A minibinder for a (2Fe-2S) ferredoxin domain-containing protein

The surface that the binder covers on this (2Fe-2S) ferredoxin domain-containing protein runs from a charged, proline-containing loop near the amino terminus, across strands bearing aromatic and polar side chains, to a second loop. The binder, a 76-residue miniprotein, lays its first and fourth helices against it. All structures and effects on binding described here, however reasonable they look, are computed rather than measured.

Target sequence: MTKDPKGRKEPGFQRHAFVCGHERPEGAARPSCTPKGSMELMRSLKHTVRERNIEGVRVQKSGCLDHCEYGPTCVIYPEGTWYSLTDERTLEAVLEHLASGTIDPSCTLKMD

Starting binder: PPDEWPEIVLEVLYTLYVVLNEEQRQILREVAEENPGASPEEIAEAFIERMGGSREARELGEMIEATFNDVMYGEN

A model of the two together, with the target as the first chain:
């Protein structure tokens, strides 16, 4: 990228988490496949990232990423690592991945 | 809106820098330049078509749509 509209020096965020979350809007033609609670988890992660002063990362929602069978999920880039956001140990592993790039393989979602 | 389009596109590319590889960023840039002022859904669909419609392309398309929507309309 040759020009950043906000004058930033970095080419982008260092790590980016997408929480799979697509609530059905009232009257929508197609239902969402996102488990309930994903948006609250996304907001909780964003709050904790800010609270811990984890810099250079972004947490946002995305539409359906076709992983609804695993419950609330997220993926972290650039590594492409998936997590099921079902317990506190895994949430902490997500935060550590965002903060330092460290991946705990015992906490990652295995999708075979 | 067309008069803000170049800035919107640059912000989206910044936001998705680690999500997309170089080829994918170039495809997104080309798609956006070809469709100034298009909706987030329209950009995502065009990207998916350019990529060949694979499962990976559809997943990236969801991320692209969400990010354009966030940049254009202020979602978090």
């Amino acid at each position: 990228m040759t020009k950043d509209p906000k004058g930033r020096k970095e080419p982008g965020f260092q790590r980016h988490a997408f929480v799979c979350g697509h609530e059905r809007p009232e009257g929508a033609a197609r239902p969402s496949c996102t488990p309930k609670g994903s948006m609250e988890l996304m907001r909780s992660l964003k709050h904790t990232v800010r609270e811990r002063n984890i810099e250079g990362v972004r947490v946002q929602k995305s539409g359906c990423l076709d992983h609804c069978e695993y419950g609330p999920t997220c993926v972290i880039y650039p590594e492409g690592t998936w997590y099921s956001l079902t317990d506190e140990r895994t949430l902490e592993a997500v935060l550590e991945h965002l903060a330092s790039g460290t991946i705990d393989p015992s906490c990652t979602l295995k999708m075979d | 809106p067309p008069d803000e389009w170049p800035e919107i596109v640059l912000e989206v590319l910044y936001t998705l820098y680690v999500v997309l590889n170089e080829e994918q960023r170039q495809i997104l840039r080309e798609v956006a330049e070809e469709n100034p002022g298009a909706s987030p859904e329209e950009i995502a669909e065009a990207f998916i078509e350019r990529m060949g419609g694979s499962r990976e392309a559809r997943e990236l398309g969801e991320m692209i749509e969400a990010t354009f929507n966030d940049v254009m309309y202020g979602e978090n």

Every mutation is in the binder. Each variant is made from, and compared with, the baseline, which is the best design so far.

The first variant combines p.Leu10Glu and p.Val18Pro in helix 1 with p.Glu62Lys in helix 4. On the target, Leu10 touches Pro5, Val18 meets Gln14, Arg15, Tyr77 and Pro78, and Glu62 lies against Gly63 and Leu65. The variant ranks worse. Glu10 and Pro18 keep the old contacts, and Lys62 hydrogen-bonds to the target's Cys64 backbone. Proline may strain the helix, though its effect is not isolated.

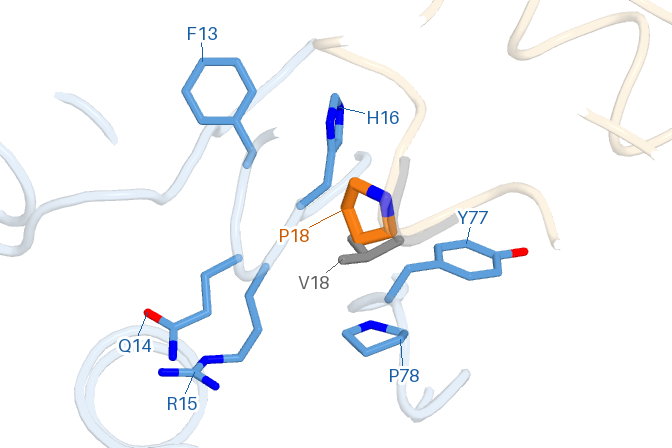
p.Val18Pro near target Gln14, Tyr77 and Pro78, with the old side chain gray, the new one orange and target residues blue. Dashes in these pictures mark polar contacts in a single prediction; a bond that most other predictions lack is treated as absent in the text.

Next come p.Leu16Thr, p.Tyr17Ile and p.Glu59Ile. Leu16 grazes target His16 and Phe18, Tyr17 rests on target Pro11 and Gly12, and Glu59, in helix 4, brushes target Leu65 and His67. Predicted affinity holds about level. Thr16 has no lasting contact, Ile17 keeps only Pro11, and Ile59 settles against target Leu65 and Asp66, so small gains and losses may cancel.

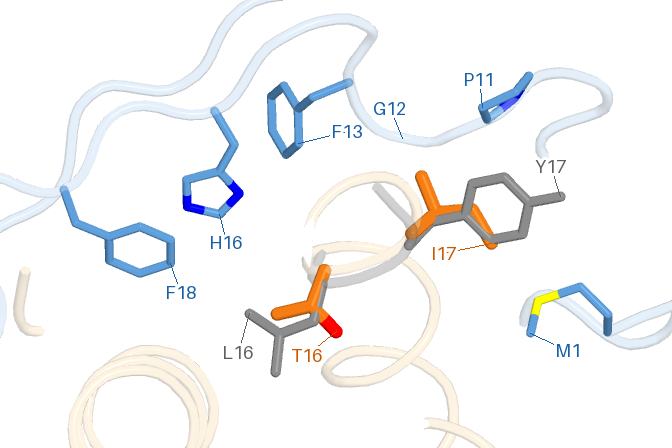
p.Tyr17Ile and p.Leu16Thr with target Pro11, Gly12, His16 and Phe18.

The mutation p.Met63Ile alters a helix 4 residue nestled among target Phe18, Leu65 and Tyr77. The ranking hardly moves. Isoleucine loses Leu65 but still reaches both aromatic rings, suggesting that a shorter hydrophobic side chain can serve this patch.

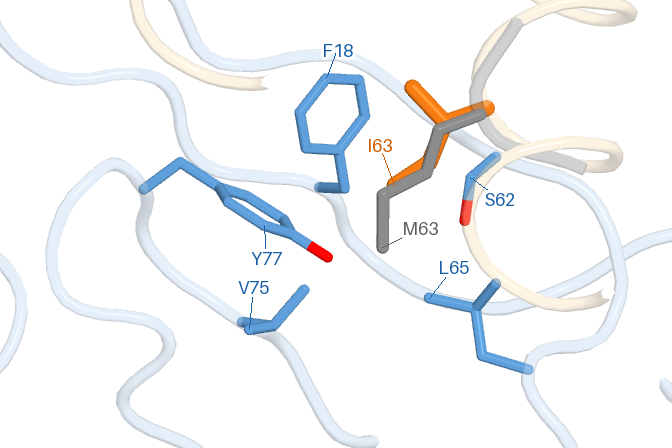
p.Met63Ile among target Phe18, Leu65 and Tyr77.

Another variant joins p.Tyr14Phe, p.Thr15Asp and p.Glu62Gln. In helix 1, Tyr14 lies along target Arg8, Pro11, Gly12 and Phe13, while Thr15 touches target Phe13 and Arg58 and has a backbone hydrogen bond with His16. Glu62 meets target Gly63 and Leu65. The result is a similar rank. Phe14 stays on the amino-terminal loop, Gln62 bonds to the target's Cys64 backbone, and Asp15 forms salt bridges with Arg8 and Arg58. Binder Glu11 loses its own bridge to Arg8, perhaps offsetting the gain.

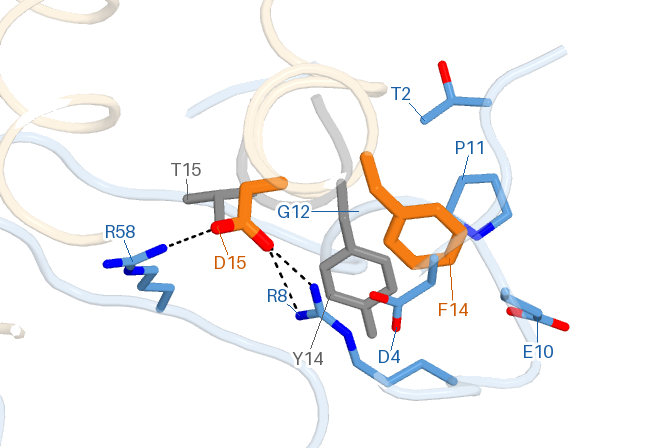
p.Tyr14Phe and p.Thr15Asp with target Arg8, Pro11, Gly12 and Arg58.

Then p.Tyr14Phe is combined with p.Glu59Thr and p.Glu62Asn, replacing the tyrosine on the target's amino-terminal loop and the glutamates beside its Leu65. Predicted affinity is little changed. Phe14 contacts target Arg8, Glu10 and Pro11, Thr59 touches Leu65, and Asn62 bonds to the target's Cys64 backbone. The tyrosine hydroxyl appears dispensable here.

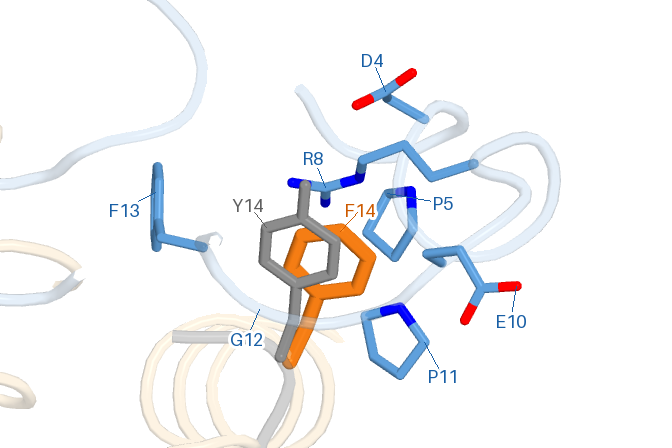
p.Tyr14Phe beside target Arg8, Glu10, Pro11 and Gly12.

With p.Leu13Trp, the mutation falls on a helix 1 residue that has no persistent contact with the target. This variant ranks alongside the baseline. Tryptophan finds no partner either, so its extra bulk probably stays outside the interface.

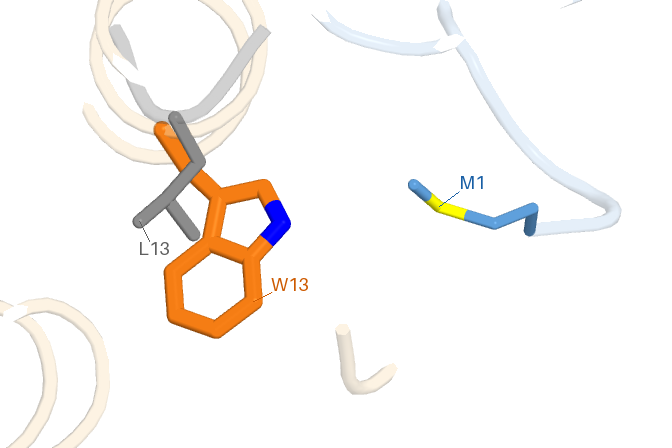
p.Leu13Trp, shown with target Met1.

The same leucine, clear of the target, takes on a charge in p.Leu13Arg. Predicted affinity rises, and the variant becomes the baseline. Arg13 also makes no stable target contact, so the contacts do not explain the gain.

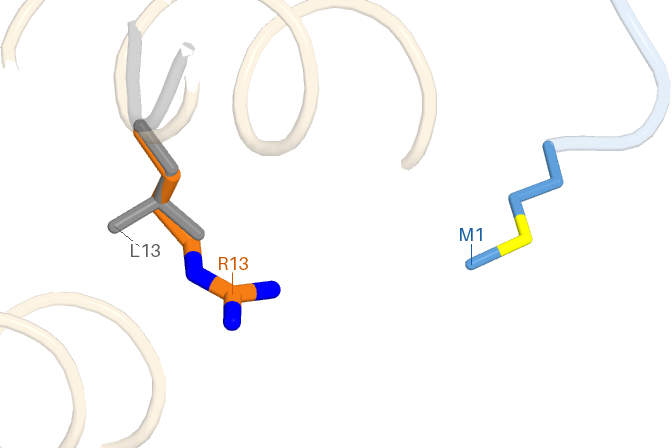
p.Leu13Arg, shown with target Met1.

Onto this baseline go p.Val18Arg, p.Asp70Ser and p.Asn76Glu. Val18 now touches target Gln14 and Pro78, Asp70 in helix 4 pairs with target Arg58, and Asn76, at the end of the binder's tail, is unengaged. The variant ranks better, and all three mutations are carried forward. Arg18 forms a salt bridge with target Glu10, bonds to the Pro11 backbone and lies against Gly12 and Phe13. Ser70 holds Arg58 by a hydrogen bond. Glu76 reaches a target helix, touching Met42 and pairing with Arg43, while its backbone bonds to that of target Lys61. The new charge pairs plausibly help, but no single mutation can be credited.

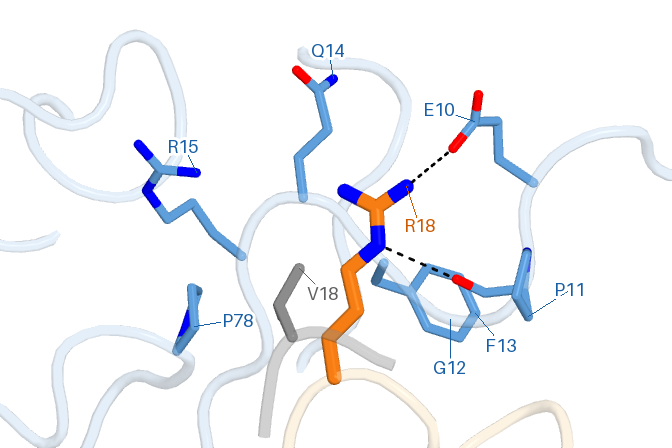
p.Val18Arg with target Glu10, Pro11, Gly12 and Phe13.

The mutation p.Tyr14Ser removes a ring that now touches target Met1, Asp4, Arg8, Glu10 and Pro11. There is no clear change in predicted affinity. Serine hydrogen-bonds to Asp4, touches target Pro5 and keeps a backbone bond with target Gly12, which may make up for the lost packing.

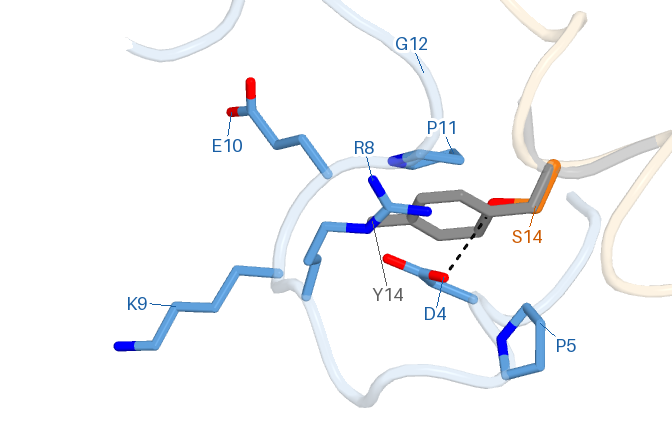
p.Tyr14Ser near target Asp4, Pro5 and Gly12.

The following variant takes p.Tyr14Ser together with p.Thr15Asp and p.Thr67His. Tyr14 lies on the target's amino-terminal loop, Thr15 meets its Phe13 and Arg58, and Thr67 in helix 4 hydrogen-bonds to its Gln60. This combination ranks far worse. The binder cannot be placed reliably, so there are no new contacts to interpret. Since serine alone is tolerated, the cause presumably involves the other mutations or their combination with it.

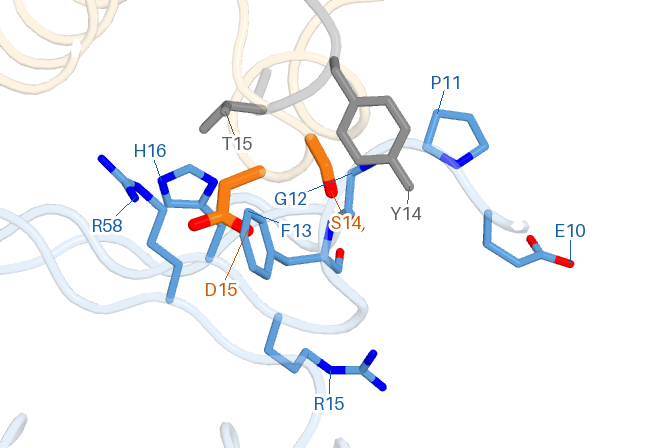
p.Tyr14Ser and p.Thr15Asp, superimposed on the baseline's pose, with target Pro11, Phe13 and Arg58.

On its own, p.Glu62Gln neutralizes a residue that in this baseline pairs with target Arg24 and Arg30 and touches Gly63. The rank stays much the same. Glutamine lies against target Gly63 and Leu65 and bonds to the Cys64 backbone, apparently a fair exchange for the salt bridges.

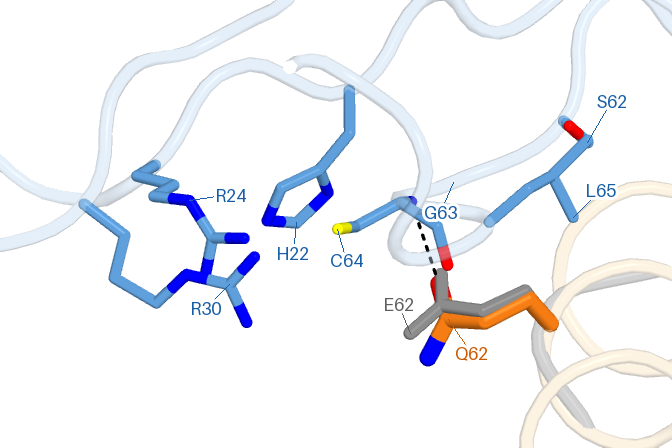
p.Glu62Gln with target Arg24, Arg30, Gly63, Cys64 and Leu65.

The set p.Tyr14Ala, p.Glu62Lys and p.Glu76Asp changes the ring on the target's amino-terminal loop, the partner of its Arg24 and Arg30, and the partner of its Met42, Arg43 and Lys61. Predicted affinity falls. Ala14 keeps only the backbone bond to target Gly12, Lys62 scarcely reaches the surface, and Asp76 trades the tail's contacts for a salt bridge with target Lys46. Any of these losses could contribute, and lysine may be repelled by the arginines.

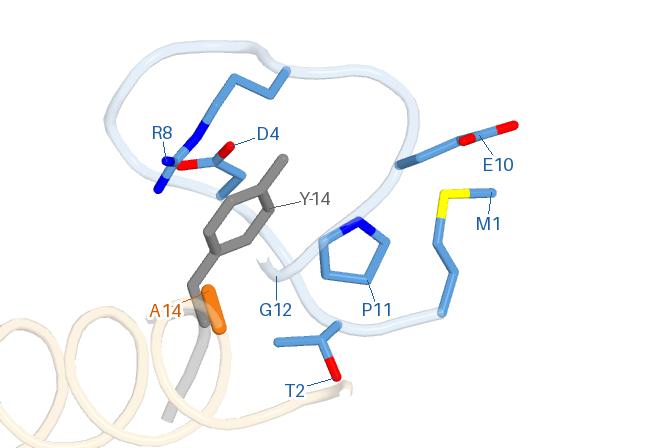
p.Tyr14Ala near target Asp4, Arg8, Glu10, Pro11 and Gly12.

Next, p.Thr15Asp and p.Thr67His appear with p.Glu59Ile. On the target, Thr15 touches Phe13 and Arg58, Thr67 bonds to Gln60, and Glu59 rests on Trp82. The variant ranks better and becomes the baseline. Asp15 forms salt bridges with target Lys6 and Arg8, His67 keeps the Gln60 bond while leaning on Arg58, and Ile59 covers target Leu65, Asp66 and Trp82. An acid suits the basic loop, and isoleucine suits its nonpolar neighbors, though their shares are not separated. Asp15 and His67 fare very differently alongside Ser14 and Glu59, so their value seems to depend on context, possibly on the Tyr14 ring.

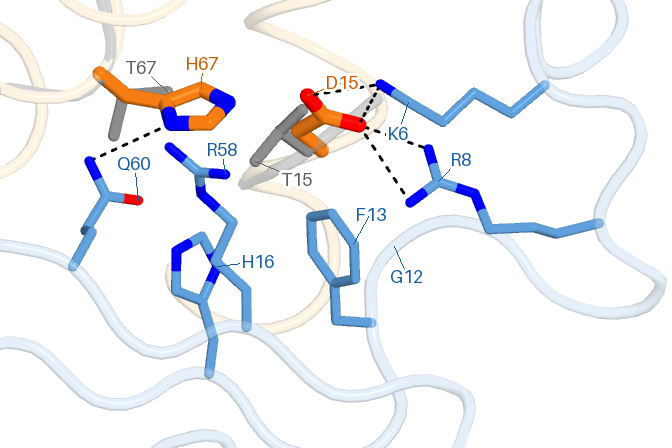
p.Thr15Asp and p.Thr67His with target Lys6, Arg8, Arg58 and Gln60.

A further variant carries p.Glu11Trp, p.Arg18Glu and p.Glu76Ala. The old residues form salt bridges with target Lys6, Glu10 and Arg43, respectively. Predicted affinity falls steeply. Trp11 lies against target Pro5 and Lys6, Glu18 touches only target Pro78, and Ala76 lets go, while binder Asp15 also loses Lys6. The likely cause is the broad loss of charge pairing, perhaps compounded by repulsion between Glu18 and target Glu10.

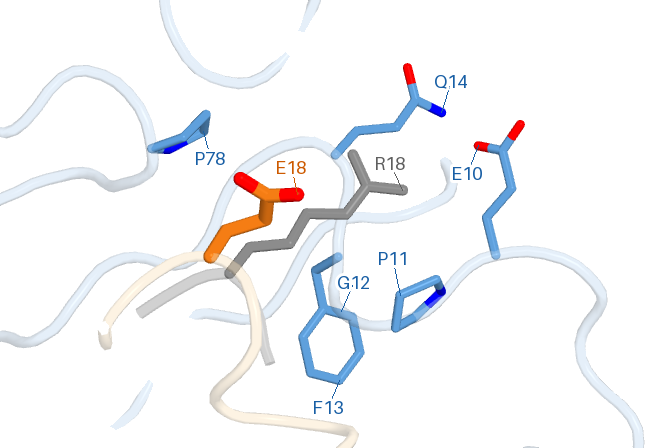
p.Arg18Glu with target Glu10, Pro11, Phe13 and Pro78.

The mutation p.Tyr17Arg comes with two reversions, p.Arg18Val and p.His67Thr. On the target, Tyr17 touches Pro11, Arg18 engages Glu10, Pro11, Phe13 and Gln14, and His67 meets Arg58 and Gln60. The design ranks far worse. Arg17 retains Pro11 and Thr67 retains only Gln60, while Val18 shifts to target Tyr77 and Pro78. Binder Tyr14 also loses target Thr2, Lys3 and Pro5, suggesting a looser hold on the amino-terminal loop.

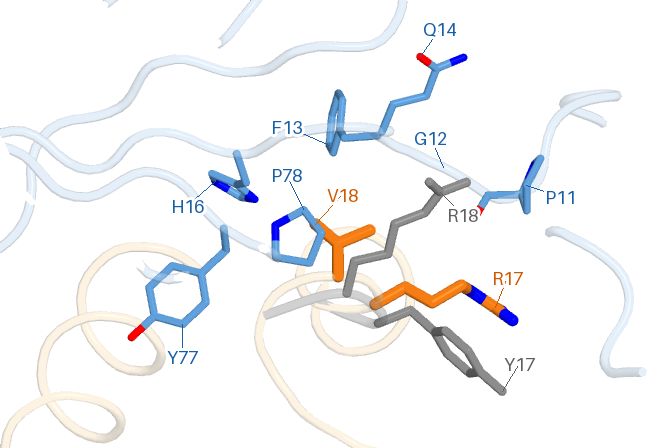
p.Arg18Val and p.Tyr17Arg with target Pro11, Tyr77 and Pro78.

Three acids are replaced in p.Asp15Tyr, p.Glu75Lys and p.Glu76Gln. Asp15 pairs with target Lys6 and Arg8, Glu75 skims target Arg58 and Lys61, and Glu76 holds target Met42, Arg43 and Lys61. A large fall in predicted affinity follows. Tyr15 hydrogen-bonds to Arg8 and touches target Phe13, but neither tail residue stays in contact, and binder Arg18 loses its bridge to target Glu10. These basic patches probably favor the negative charge that has been removed.

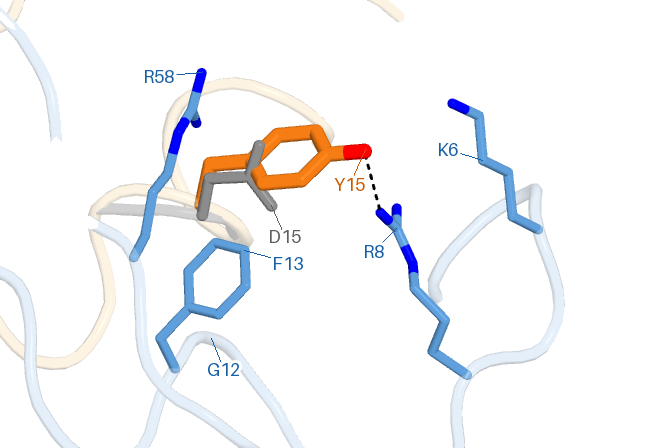
p.Asp15Tyr among target Lys6, Arg8 and Phe13.

Threonine fills three positions in p.Asp15Thr, p.Arg18Thr and p.His67Thr. On the target, Asp15 pairs with Lys6 and Arg8, Arg18 pairs with Glu10, and His67 meets Arg58 and Gln60. This variant ranks worse. Thr15 touches Arg58, Thr18 bonds to the target's Phe13 backbone, and Thr67 keeps Gln60. Binder Glu11 regains a bridge to Arg8, but the short, neutral side chains seem unable to replace the lost charge pairs.

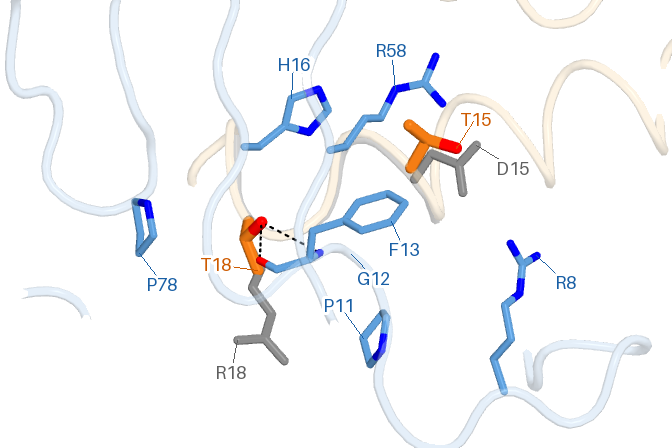
p.Arg18Thr and p.Asp15Thr with target Arg8, Gly12, Phe13 and Arg58.

The single reversion p.Glu76Asn removes the acid that touches target Met42 and pairs with Arg43. Predicted affinity is essentially steady. Asparagine keeps the backbone bond to target Lys61 and hydrogen-bonds to target Lys46. The Arg43 bridge thus appears dispensable. The backbone bond may matter more, since the lower-ranking variants with aspartate, alanine or glutamine here all lack it, although each carries other mutations.

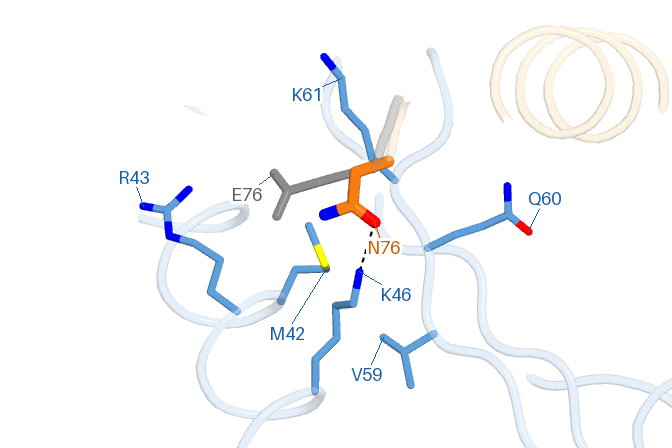
p.Glu76Asn with target Met42, Arg43, Lys46 and Lys61.

In p.Asp15Trp, a large aromatic residue replaces the acid that pairs with target Lys6 and Arg8 and touches Phe13. The variant ranks far worse. Tryptophan rests on target Phe13 and Arg58 without salt bridges, and binder Tyr14 loses target Thr2, Lys3 and Asp4. This isolates position 15 as important in this baseline, probably through lost charge, added bulk or both.

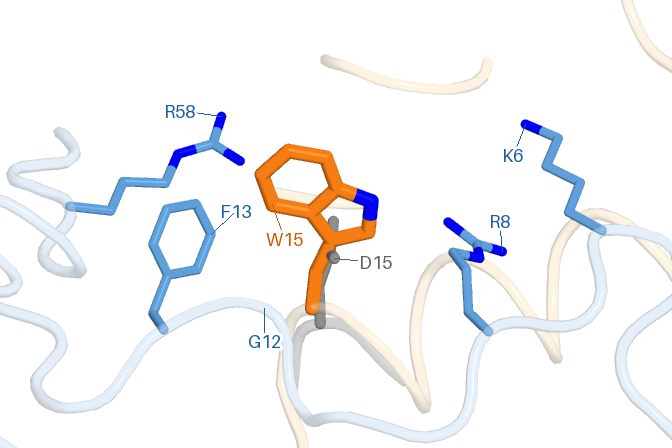
p.Asp15Trp among target Lys6, Arg8, Phe13 and Arg58.

The best design overall carries p.Leu13Arg, p.Thr15Asp, p.Val18Arg, p.Glu59Ile, p.Thr67His, p.Asp70Ser and p.Asn76Glu. It ranks far better than the starting binder, and its interface is predicted with confidence.

Final binder: PPDEWPEIVLEVRYDLYRVLNEEQRQILREVAEENPGASPEEIAEAFIERMGGSREARILGEMIEAHFNSVMYGEE

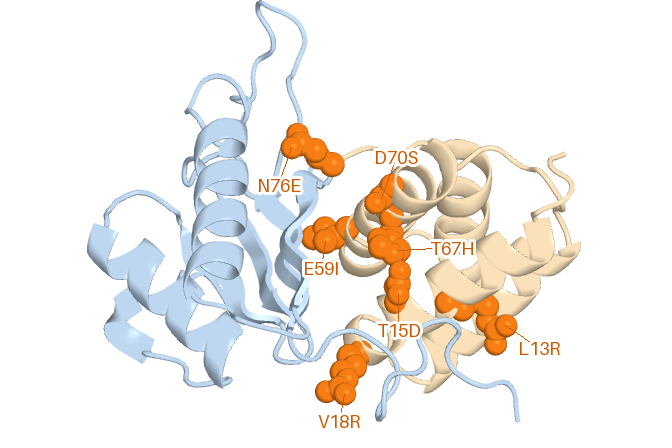
The final complex, with the target pale blue, the binder pale orange and side chains that differ from the start as orange spheres.

The predictions favor a binder whose first helix matches the charges of the target's amino-terminal loop: a small acid at position 15 for Lys6 and Arg8, supported by binder Glu11, and arginine at 18 for target Glu10. Tyrosine at 14 is the safer choice, although phenylalanine and serine are tolerated in some settings. Arginine at 13 is favored for reasons the contacts leave open.

Along helix 4, the models favor hydrophobic residues at 59 and 63 over target Phe18, Leu65, Tyr77 and Trp82, and hydrogen-bonding residues at 67 and 70 for target Gln60 and Arg58. Position 62 accepts glutamate or glutamine, and position 76 accepts glutamate or asparagine, each keeping the backbone bond to target Lys61. The clearest thing to avoid is a bulky aromatic residue at 15. Evidence from combined mutations also argues against replacing arginine at 18 with an acid or a short side chain, putting proline in helix 1 or lysine at 62, and detaching the tail.